Student: The target is an ArsR family transcriptional regulator from Lactococcus: MITIYYRNSCLSSRKAINWLNDHHIPYRKCSIDCVSSEDLSYMLRLTENGIDDIVKSTKRCTEDLYRKILRLQQMHFNEAVVYLSENAELLQTPLIVDHNKFLVGYHSENIRQFAPRYYRMSSIFLHQYKRQN

The starting nanobody is: EVQLVESGGGLVKPGGSLRLSCAASGFTISSYVTAWFRQAPGKEREFVSAISRDGSTDYADSVKGRFTISRDNAKNSLYLQMNSLRAEDTAVYYCARSNLSFIPRDPEVFDYWGQGTLVTVSS

A model of the two together, with the target as the first chain:
């Protein structure tokens, strides 16, 4: 079962949810505010660059967010993961996970990894079928 | 103390059926992801099936259609109904639990394990 951690104010979260709905893909949605440190630790194992892959950019953040990100950078890994679970405003959304598949944010090509195998394999076949009818 | 105790293993002929049970104590089974793993001699522990907190199920491709996972919240127990058994299903079967919100297949994220029950499929 696909799980999407989302924020209501996040356009990328809405785009990802709309994409899943439009493709009739079953999923479970959870507010990012409810993410556990255990869930984050697992998702971080699926990232290339660890915590940096799931934390918001400092380029256009508020001063309060910037200070929290700097504090986070001084923490050991286990402490940082607990801090993120308690300060979910630091996290990018959506976070989308299914077994060993993981995506941060909305990306129109990369979200296709969550489509059923049948859908991915049959897209050329369905196009050919529609031409015949 | 958290404990998981498997039972129901045994010797069965190919095409036969077995039902495995896992009695949980020290925690409420419906509050965790619970899963069956198996390990054949000389092989790594592999995912068989899991059931999530909300009752969603997952199956390895090798067992889908033949095995059915279920749980009984009143008995605090997990079950695996194994039908159409094959020689390659011969393994020690383990019950395990995870505190994740979704079903993982990686044995490293399961924090408690049973002792295992042996299933032998042989003519």
């Amino acid at each position: 079962m696909i799980t999407i951690y989302y924020r209501n104010s996040c356009l990328s979260s809405r785009k990802a949810i709309n994409w899943l709905n439009d493709h009739h893909i079953p999923y479970r949605k959870c507010s990012i505010d409810c993410v556990s440190s255990e869930d984050l630790s697992y998702m971080l194992r699926l990232t290339e660059n660890g915590i940096d892959d799931i934390v918001k950019s400092t380029k256009r953040c508020t001063e309060d967010l910037y200070r929290k990100i700097l504090r986070l950078q001084q923490m050991h890994f286990n402490e940082a993961v607990v801090y993120l679970s308690e300060n979910a405003e630091l996290l990018q959304t959506p976070l989308i996970v299914d077994h060993n598949k993981f995506l941060v944010g909305y990306h129109s090509e990369n979200i296709r990894q969550f489509a059923p195998r049948y859908y991915r394999m049959s897209s050329i076949f369905l196009h050919q079928y529609k031409r015949q009818n | 103390e958290v404990q998981l105790v498997e039972s129901g293993g045994g010797l069965v002929k190919p095409g036969g059926s077995l039902r495995l049970s896992c009695a949980a104590s020290g925690f409420t089974i419906s509050s965790y992801v619970t899963a069956w793993f198996r390990q054949a001699p000389g092989k790594e522990r592999e995912f068989v099936s899991a059931i999530s907190r909300d009752g969603s199920t997952d199956y390895a491709d090798s067992v889908k259609g033949r095995f059915t996972i279920s749980r009984d919240n009143a008995k605090n127990s997990l079950y695996l109904q194994m039908n159409s058994l094959r020689a390659e299903d011969t393994a020690v079967y383990y019950c395990a639990r995870s505190n994740l919100s979704f079903i993982p297949r990686d044995p490293e994220v399961f924090d408690y394990w049973g002792q295992g029950t042996l299933v032998t499929v042989s003519s």

Tutor: The structures and binding outcomes here are all computed, with no measurements behind them.

Student: Does Leu100Phe in the nanobody cost us any binding?

Tutor: Yes, predicted binding falls. This CDR3 residue becomes larger and aromatic, but neither design has a reliable placement on the target, so contacts cannot explain the loss. The starting design stays the parent, on which the next trial builds.

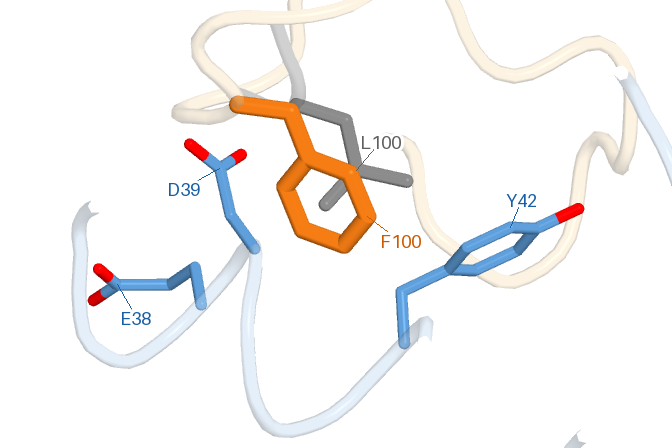
Binder mutation Leu100Phe, with the old side chain gray, the new one orange, and target Glu38, Asp39 and Tyr42 blue. Here and below, any dashes link polar atoms that lie close in one sampled model; the text follows the consensus of the predictions, so the two can differ.

Student: Tell me plainly whether Asp106Arg helps or harms.

Tutor: It harms predicted binding, and the parent stays. It reverses a CDR3 charge, with no dependable structure to interpret.

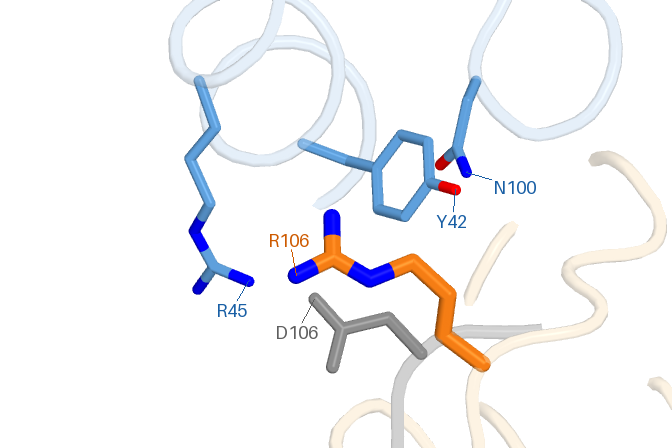
Asp106Arg with target Tyr42, Arg45 and Asn100.

Student: Does binding rise after Asp58Leu in CDR2 plus Val109Ile in CDR3?

Tutor: No, it is predicted to fall, so neither is kept. One removes a charge and the other adds bulk, but the pose remains uncertain.

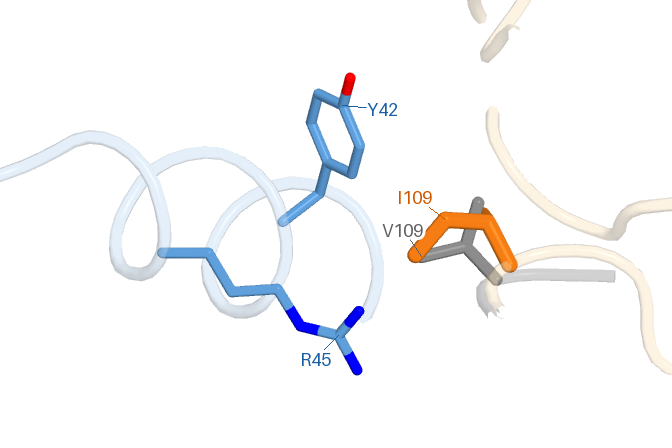
Val109Ile with target Tyr42 and Arg45.

Student: Suppose Ile103Leu and Arg105Trp were present. Would this be a poorer binder?

Tutor: Yes, a poorer one by prediction. Shifting a branch and replacing a charge with a large ring leaves CDR3 still without trustworthy contacts. Both are dropped.

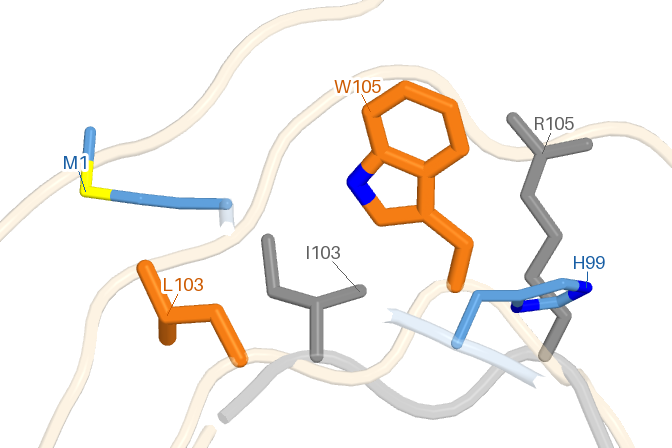
Arg105Trp and Ile103Leu with target Met1 and His99.

Student: True or false: Val109Glu would boost affinity.

Tutor: False; predicted affinity goes down, and valine stays. The position may prefer a nonpolar side chain to an acid, though no firm pose confirms that.

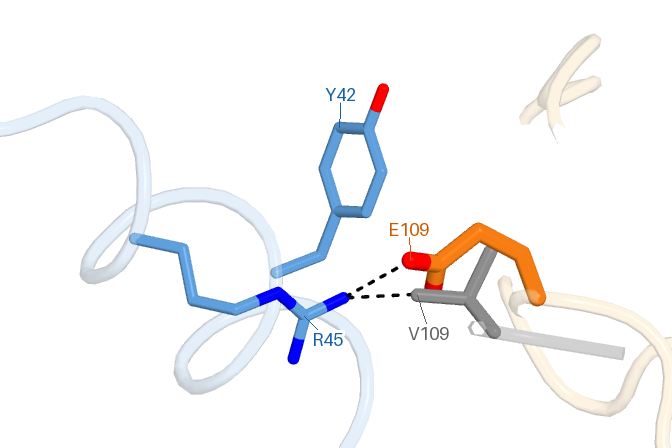
Val109Glu with target Tyr42 and Arg45.

Student: Does Val109Ile alone cost us anything?

Tutor: No cost; predicted binding holds, with the placement still unresolved and the parent unchanged. This points to Asp58Leu as the likelier problem in the earlier pair.

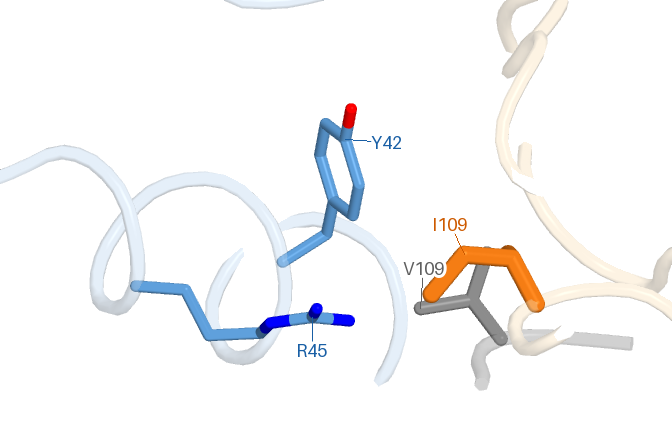
Val109Ile with target Tyr42 and Arg45.

Student: Does Asp106Ile help or harm?

Tutor: Neither, really, in the predictions. Trading the acid for a hydrocarbon yields no clear binding mode, and the parent stays.

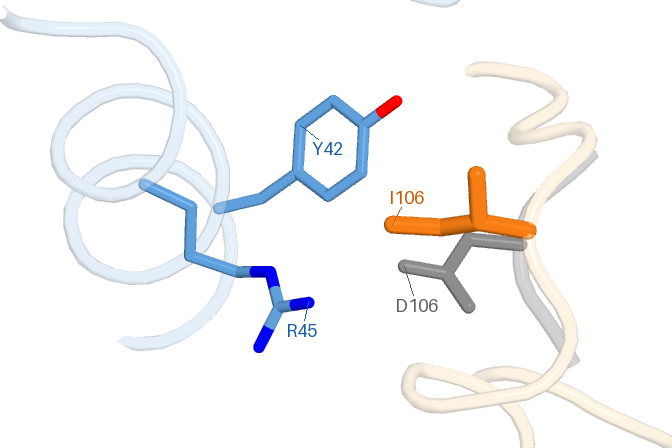
Asp106Ile with target Tyr42 and Arg45.

Student: Determine whether binding rises after Arg105Ser.

Tutor: Yes, predicted binding rises, and this becomes the parent. The nanobody now has a well-defined pose, with Ser105 in CDR3 resting against His99 in a target loop and making a backbone hydrogen bond to it. A small side chain may allow an approach that the long, charged arginine hinders.

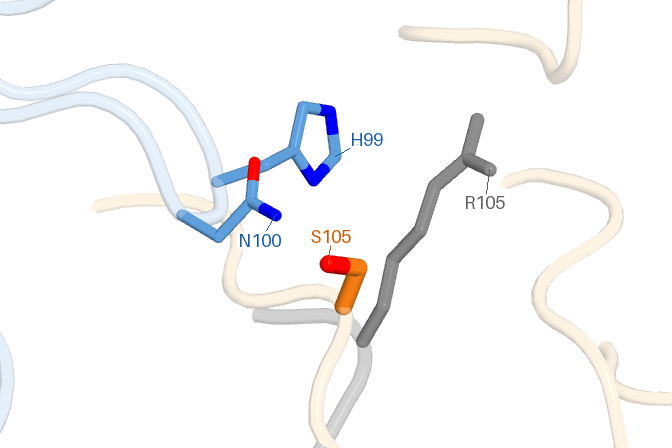
Arg105Ser with target His99 and Asn100.

Student: Suppose we add Ile103Gln and Pro104Asn. Is the binder poorer?

Tutor: Yes, far poorer by prediction, so both are discarded. In the parent, Ile103 lies against target His99 and Pro104 against Tyr42 on a target helix. With two polar amides, the pose becomes unreliable. Lost nonpolar packing or a looser CDR3 could be responsible, but the trial cannot separate the mutations.

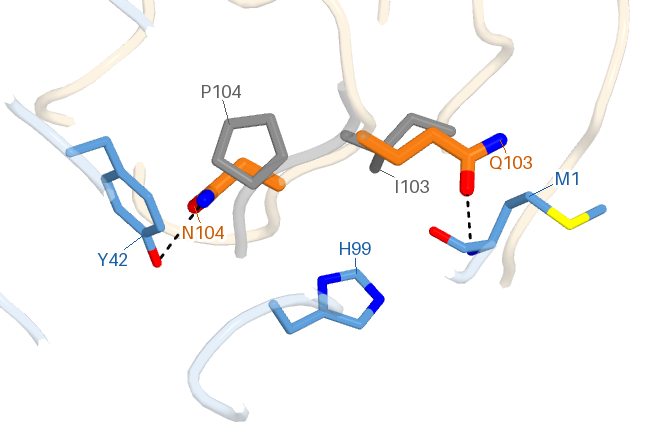
Pro104Asn and Ile103Gln with target Met1, Tyr42 and His99.

Student: True or false: Ile103Gly with Ser105Arg would boost affinity.

Tutor: False; computed affinity drops sharply, and the parent stays. Both parent residues touch target His99, whereas the variant cannot be placed with confidence. Restoring arginine undoes the earlier gain, and removing the isoleucine side chain may add to the damage.

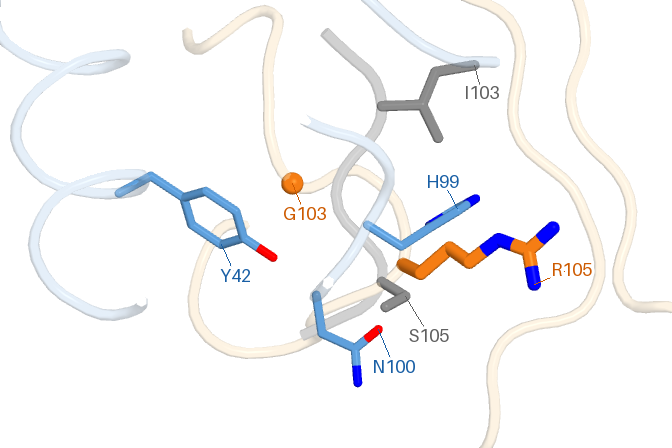
Ser105Arg and Ile103Gly laid onto the parent's pose, with target Tyr42, His99 and Asn100.

Student: Does Asp58His cost any binding?

Tutor: No, modelled binding holds, though the mutation is not carried forward. Asp58 hydrogen-bonds to target His99 and the backbone of target Met1, but sits near the like charge of target Asp98. Histidine sheds both the bonds and the repulsion, keeping only the packing on His99. Elsewhere, binder Asp61, Leu100 and Ser105 gain contacts with target Arg117, Asp39 and Tyr42, respectively, while binder Asp54 loses its salt bridge to target Arg28. These changes may roughly cancel.

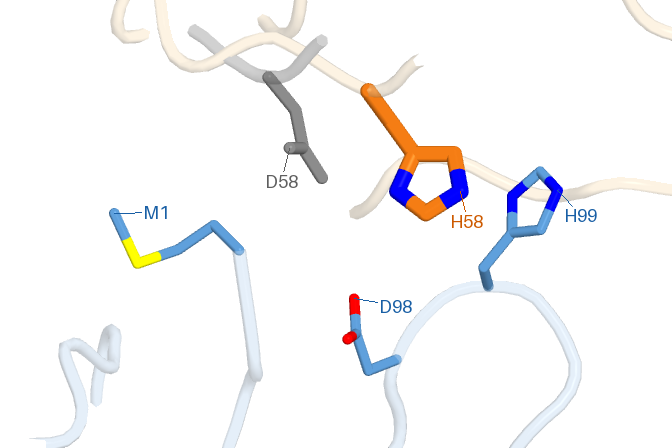
Asp58His with target Met1, Asp98 and His99.

Student: Tell me whether the binder's Asn99Gly helps or harms.

Tutor: It greatly harms predicted binding, so asparagine stays. Asn99 only grazes target Glu38, which hardly explains why the variant has no settled pose. Perhaps glycine makes CDR3 too flexible.

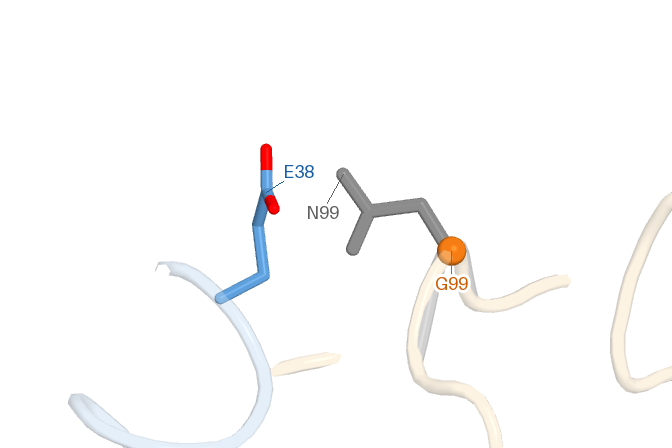
Asn99Gly with target Glu38.

Student: Does binding rise after Asp106Gly?

Tutor: No, it is predicted to fall, and the parent stays. Asp106 forms a salt bridge with target Arg45; glycine cannot, and the placement becomes uncertain. Isoleucine is tolerated here in the starting design, so the bridge may matter only once the loop is seated, or glycine's flexibility may contribute.

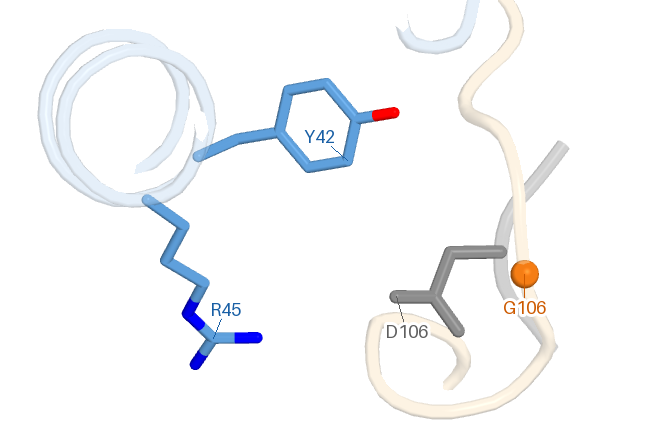
Asp106Gly with target Tyr42 and Arg45.

Student: Suppose Phe102Lys were present. Would the binder be poorer?

Tutor: Yes, much poorer by prediction, so phenylalanine stays. From CDR3, its ring nestles among target Tyr5, Asp39, Tyr42, Met43 and Val97, spanning helix and strands. Lysine gives no convincing pose, probably because this largely hydrophobic pocket suits a charge badly.

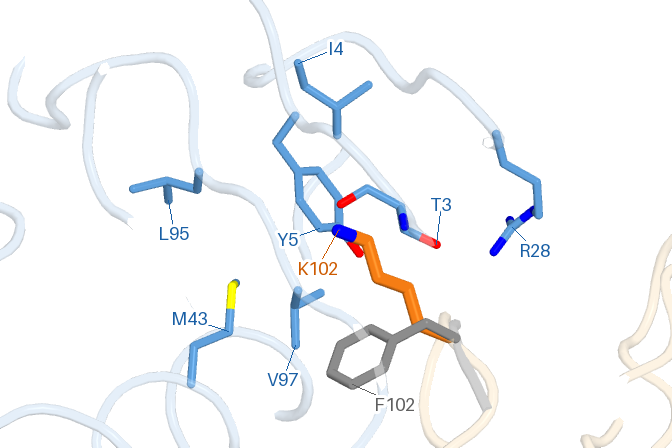
Phe102Lys laid onto the parent's pose, with target residues including Tyr5, Met43 and Val97.

Student: True or false: Thr57Val would boost affinity.

Tutor: False; expected affinity stays about level, and the parent is retained. Thr57 in CDR2 merely brushes target Met1, and the similarly sized valine makes no lasting contact, so the hydroxyl seems unimportant.

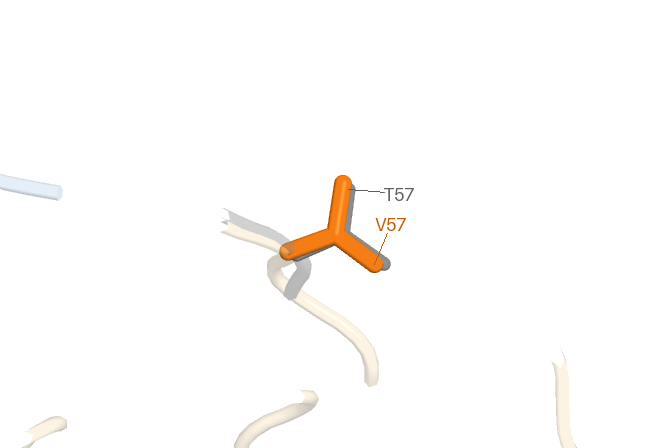
Thr57Val, with no target residue close enough to draw.

Student: Does Ser52Thr cost us anything?

Tutor: No, it brings a large predicted gain and becomes the parent. Ser52 in CDR2 has no consistent target contact, while threonine presses against Arg28 on a target strand. Binder Asp58 also gains packing on target Met1, binder Phe102 reaches target Thr3, and binder Ile103 forms a backbone-to-backbone hydrogen bond with target His99. The added methyl may fill a gap and help seat both loops.

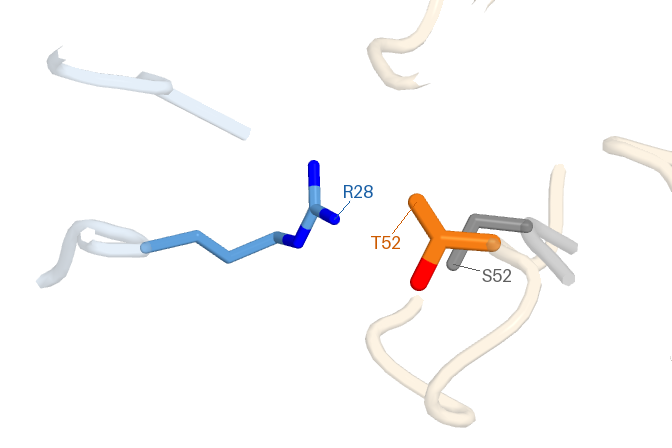
Ser52Thr with target Arg28.

Student: Plainly, does Leu100Ile help or harm?

Tutor: It harms predicted binding, so leucine stays. Leu100 lies across target Glu38, Asp39 and Tyr42, but isoleucine touches only Glu38. The two are equal in size, so branching nearer the backbone probably fits this helical surface less well.

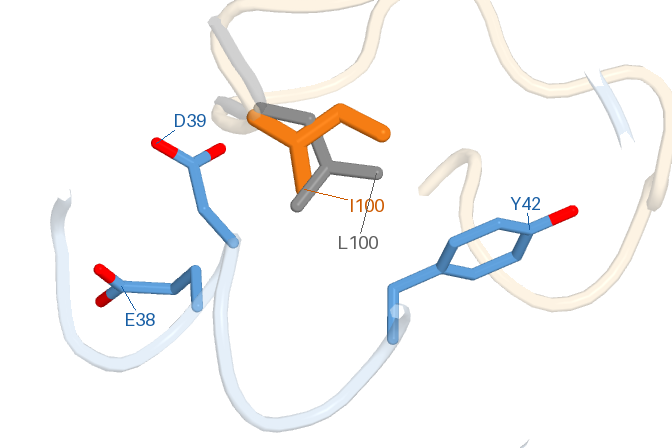
Leu100Ile with target Glu38, Asp39 and Tyr42.

Student: Determine whether binding rises after Pro104Val with Glu108Ser.

Tutor: Yes, predicted binding rises greatly, and both CDR3 mutations are kept. Valine leans on target Tyr42 as proline does, and serine, like glutamate, only skims target Arg45. Binder Ser105 gains a hydrogen bond to target His99, while binder Ile103 stops packing there and binder Ser101 loses its hydrogen bond to target Tyr5. These exchanges do not clearly explain so large a gain. Replacing proline may let the loop adjust, but neither mutation is tested alone.

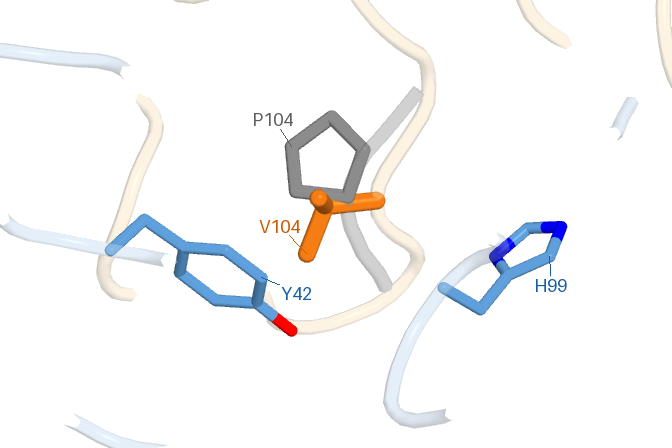
Pro104Val with target Tyr42 and His99.

Student: Which design ranks best overall?

Tutor: The one carrying Ser52Thr, Pro104Val, Arg105Ser and Glu108Ser, which has a confidently modelled interface and is predicted to bind far better than the start: EVQLVESGGGLVKPGGSLRLSCAASGFTISSYVTAWFRQAPGKEREFVSAITRDGSTDYADSVKGRFTISRDNAKNSLYLQMNSLRAEDTAVYYCARSNLSFIVSDPSVFDYWGQGTLVTVSS

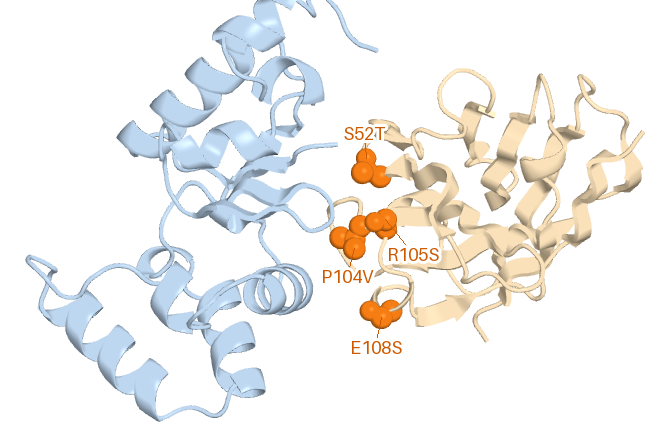
The whole final complex, with the target pale blue, the binder pale orange and side chains that differ from the start as orange spheres.

Student: What does this target want from a binder?

Tutor: The predictions favor a CDR3 with well-fitted nonpolar side chains: aromatic Phe102 in the pocket between the target's helix and strands, and Leu100, Val104 and Val109 around target Tyr42. They also favor surrounding target His99 with hydrogen bonds from the Ile103 backbone, a small, polar Ser105 and CDR2's Asp58, plus packing from framework Phe47. Target Arg28 takes the compact Thr52 and Ser56 and the acidic Asp54, target Arg45 pairs with Asp106, and target Asp39 hydrogen-bonds with Ser101.

They disfavor lysine at binder position 102, arginine at 105 or 106, glutamate at 109, glycine at 99 or 106, polar amides at 103 and 104 together, and isoleucine or phenylalanine at 100. Valine at 57, histidine at 58 and isoleucine at 109 appear tolerated in the parents tried, with no predicted gain.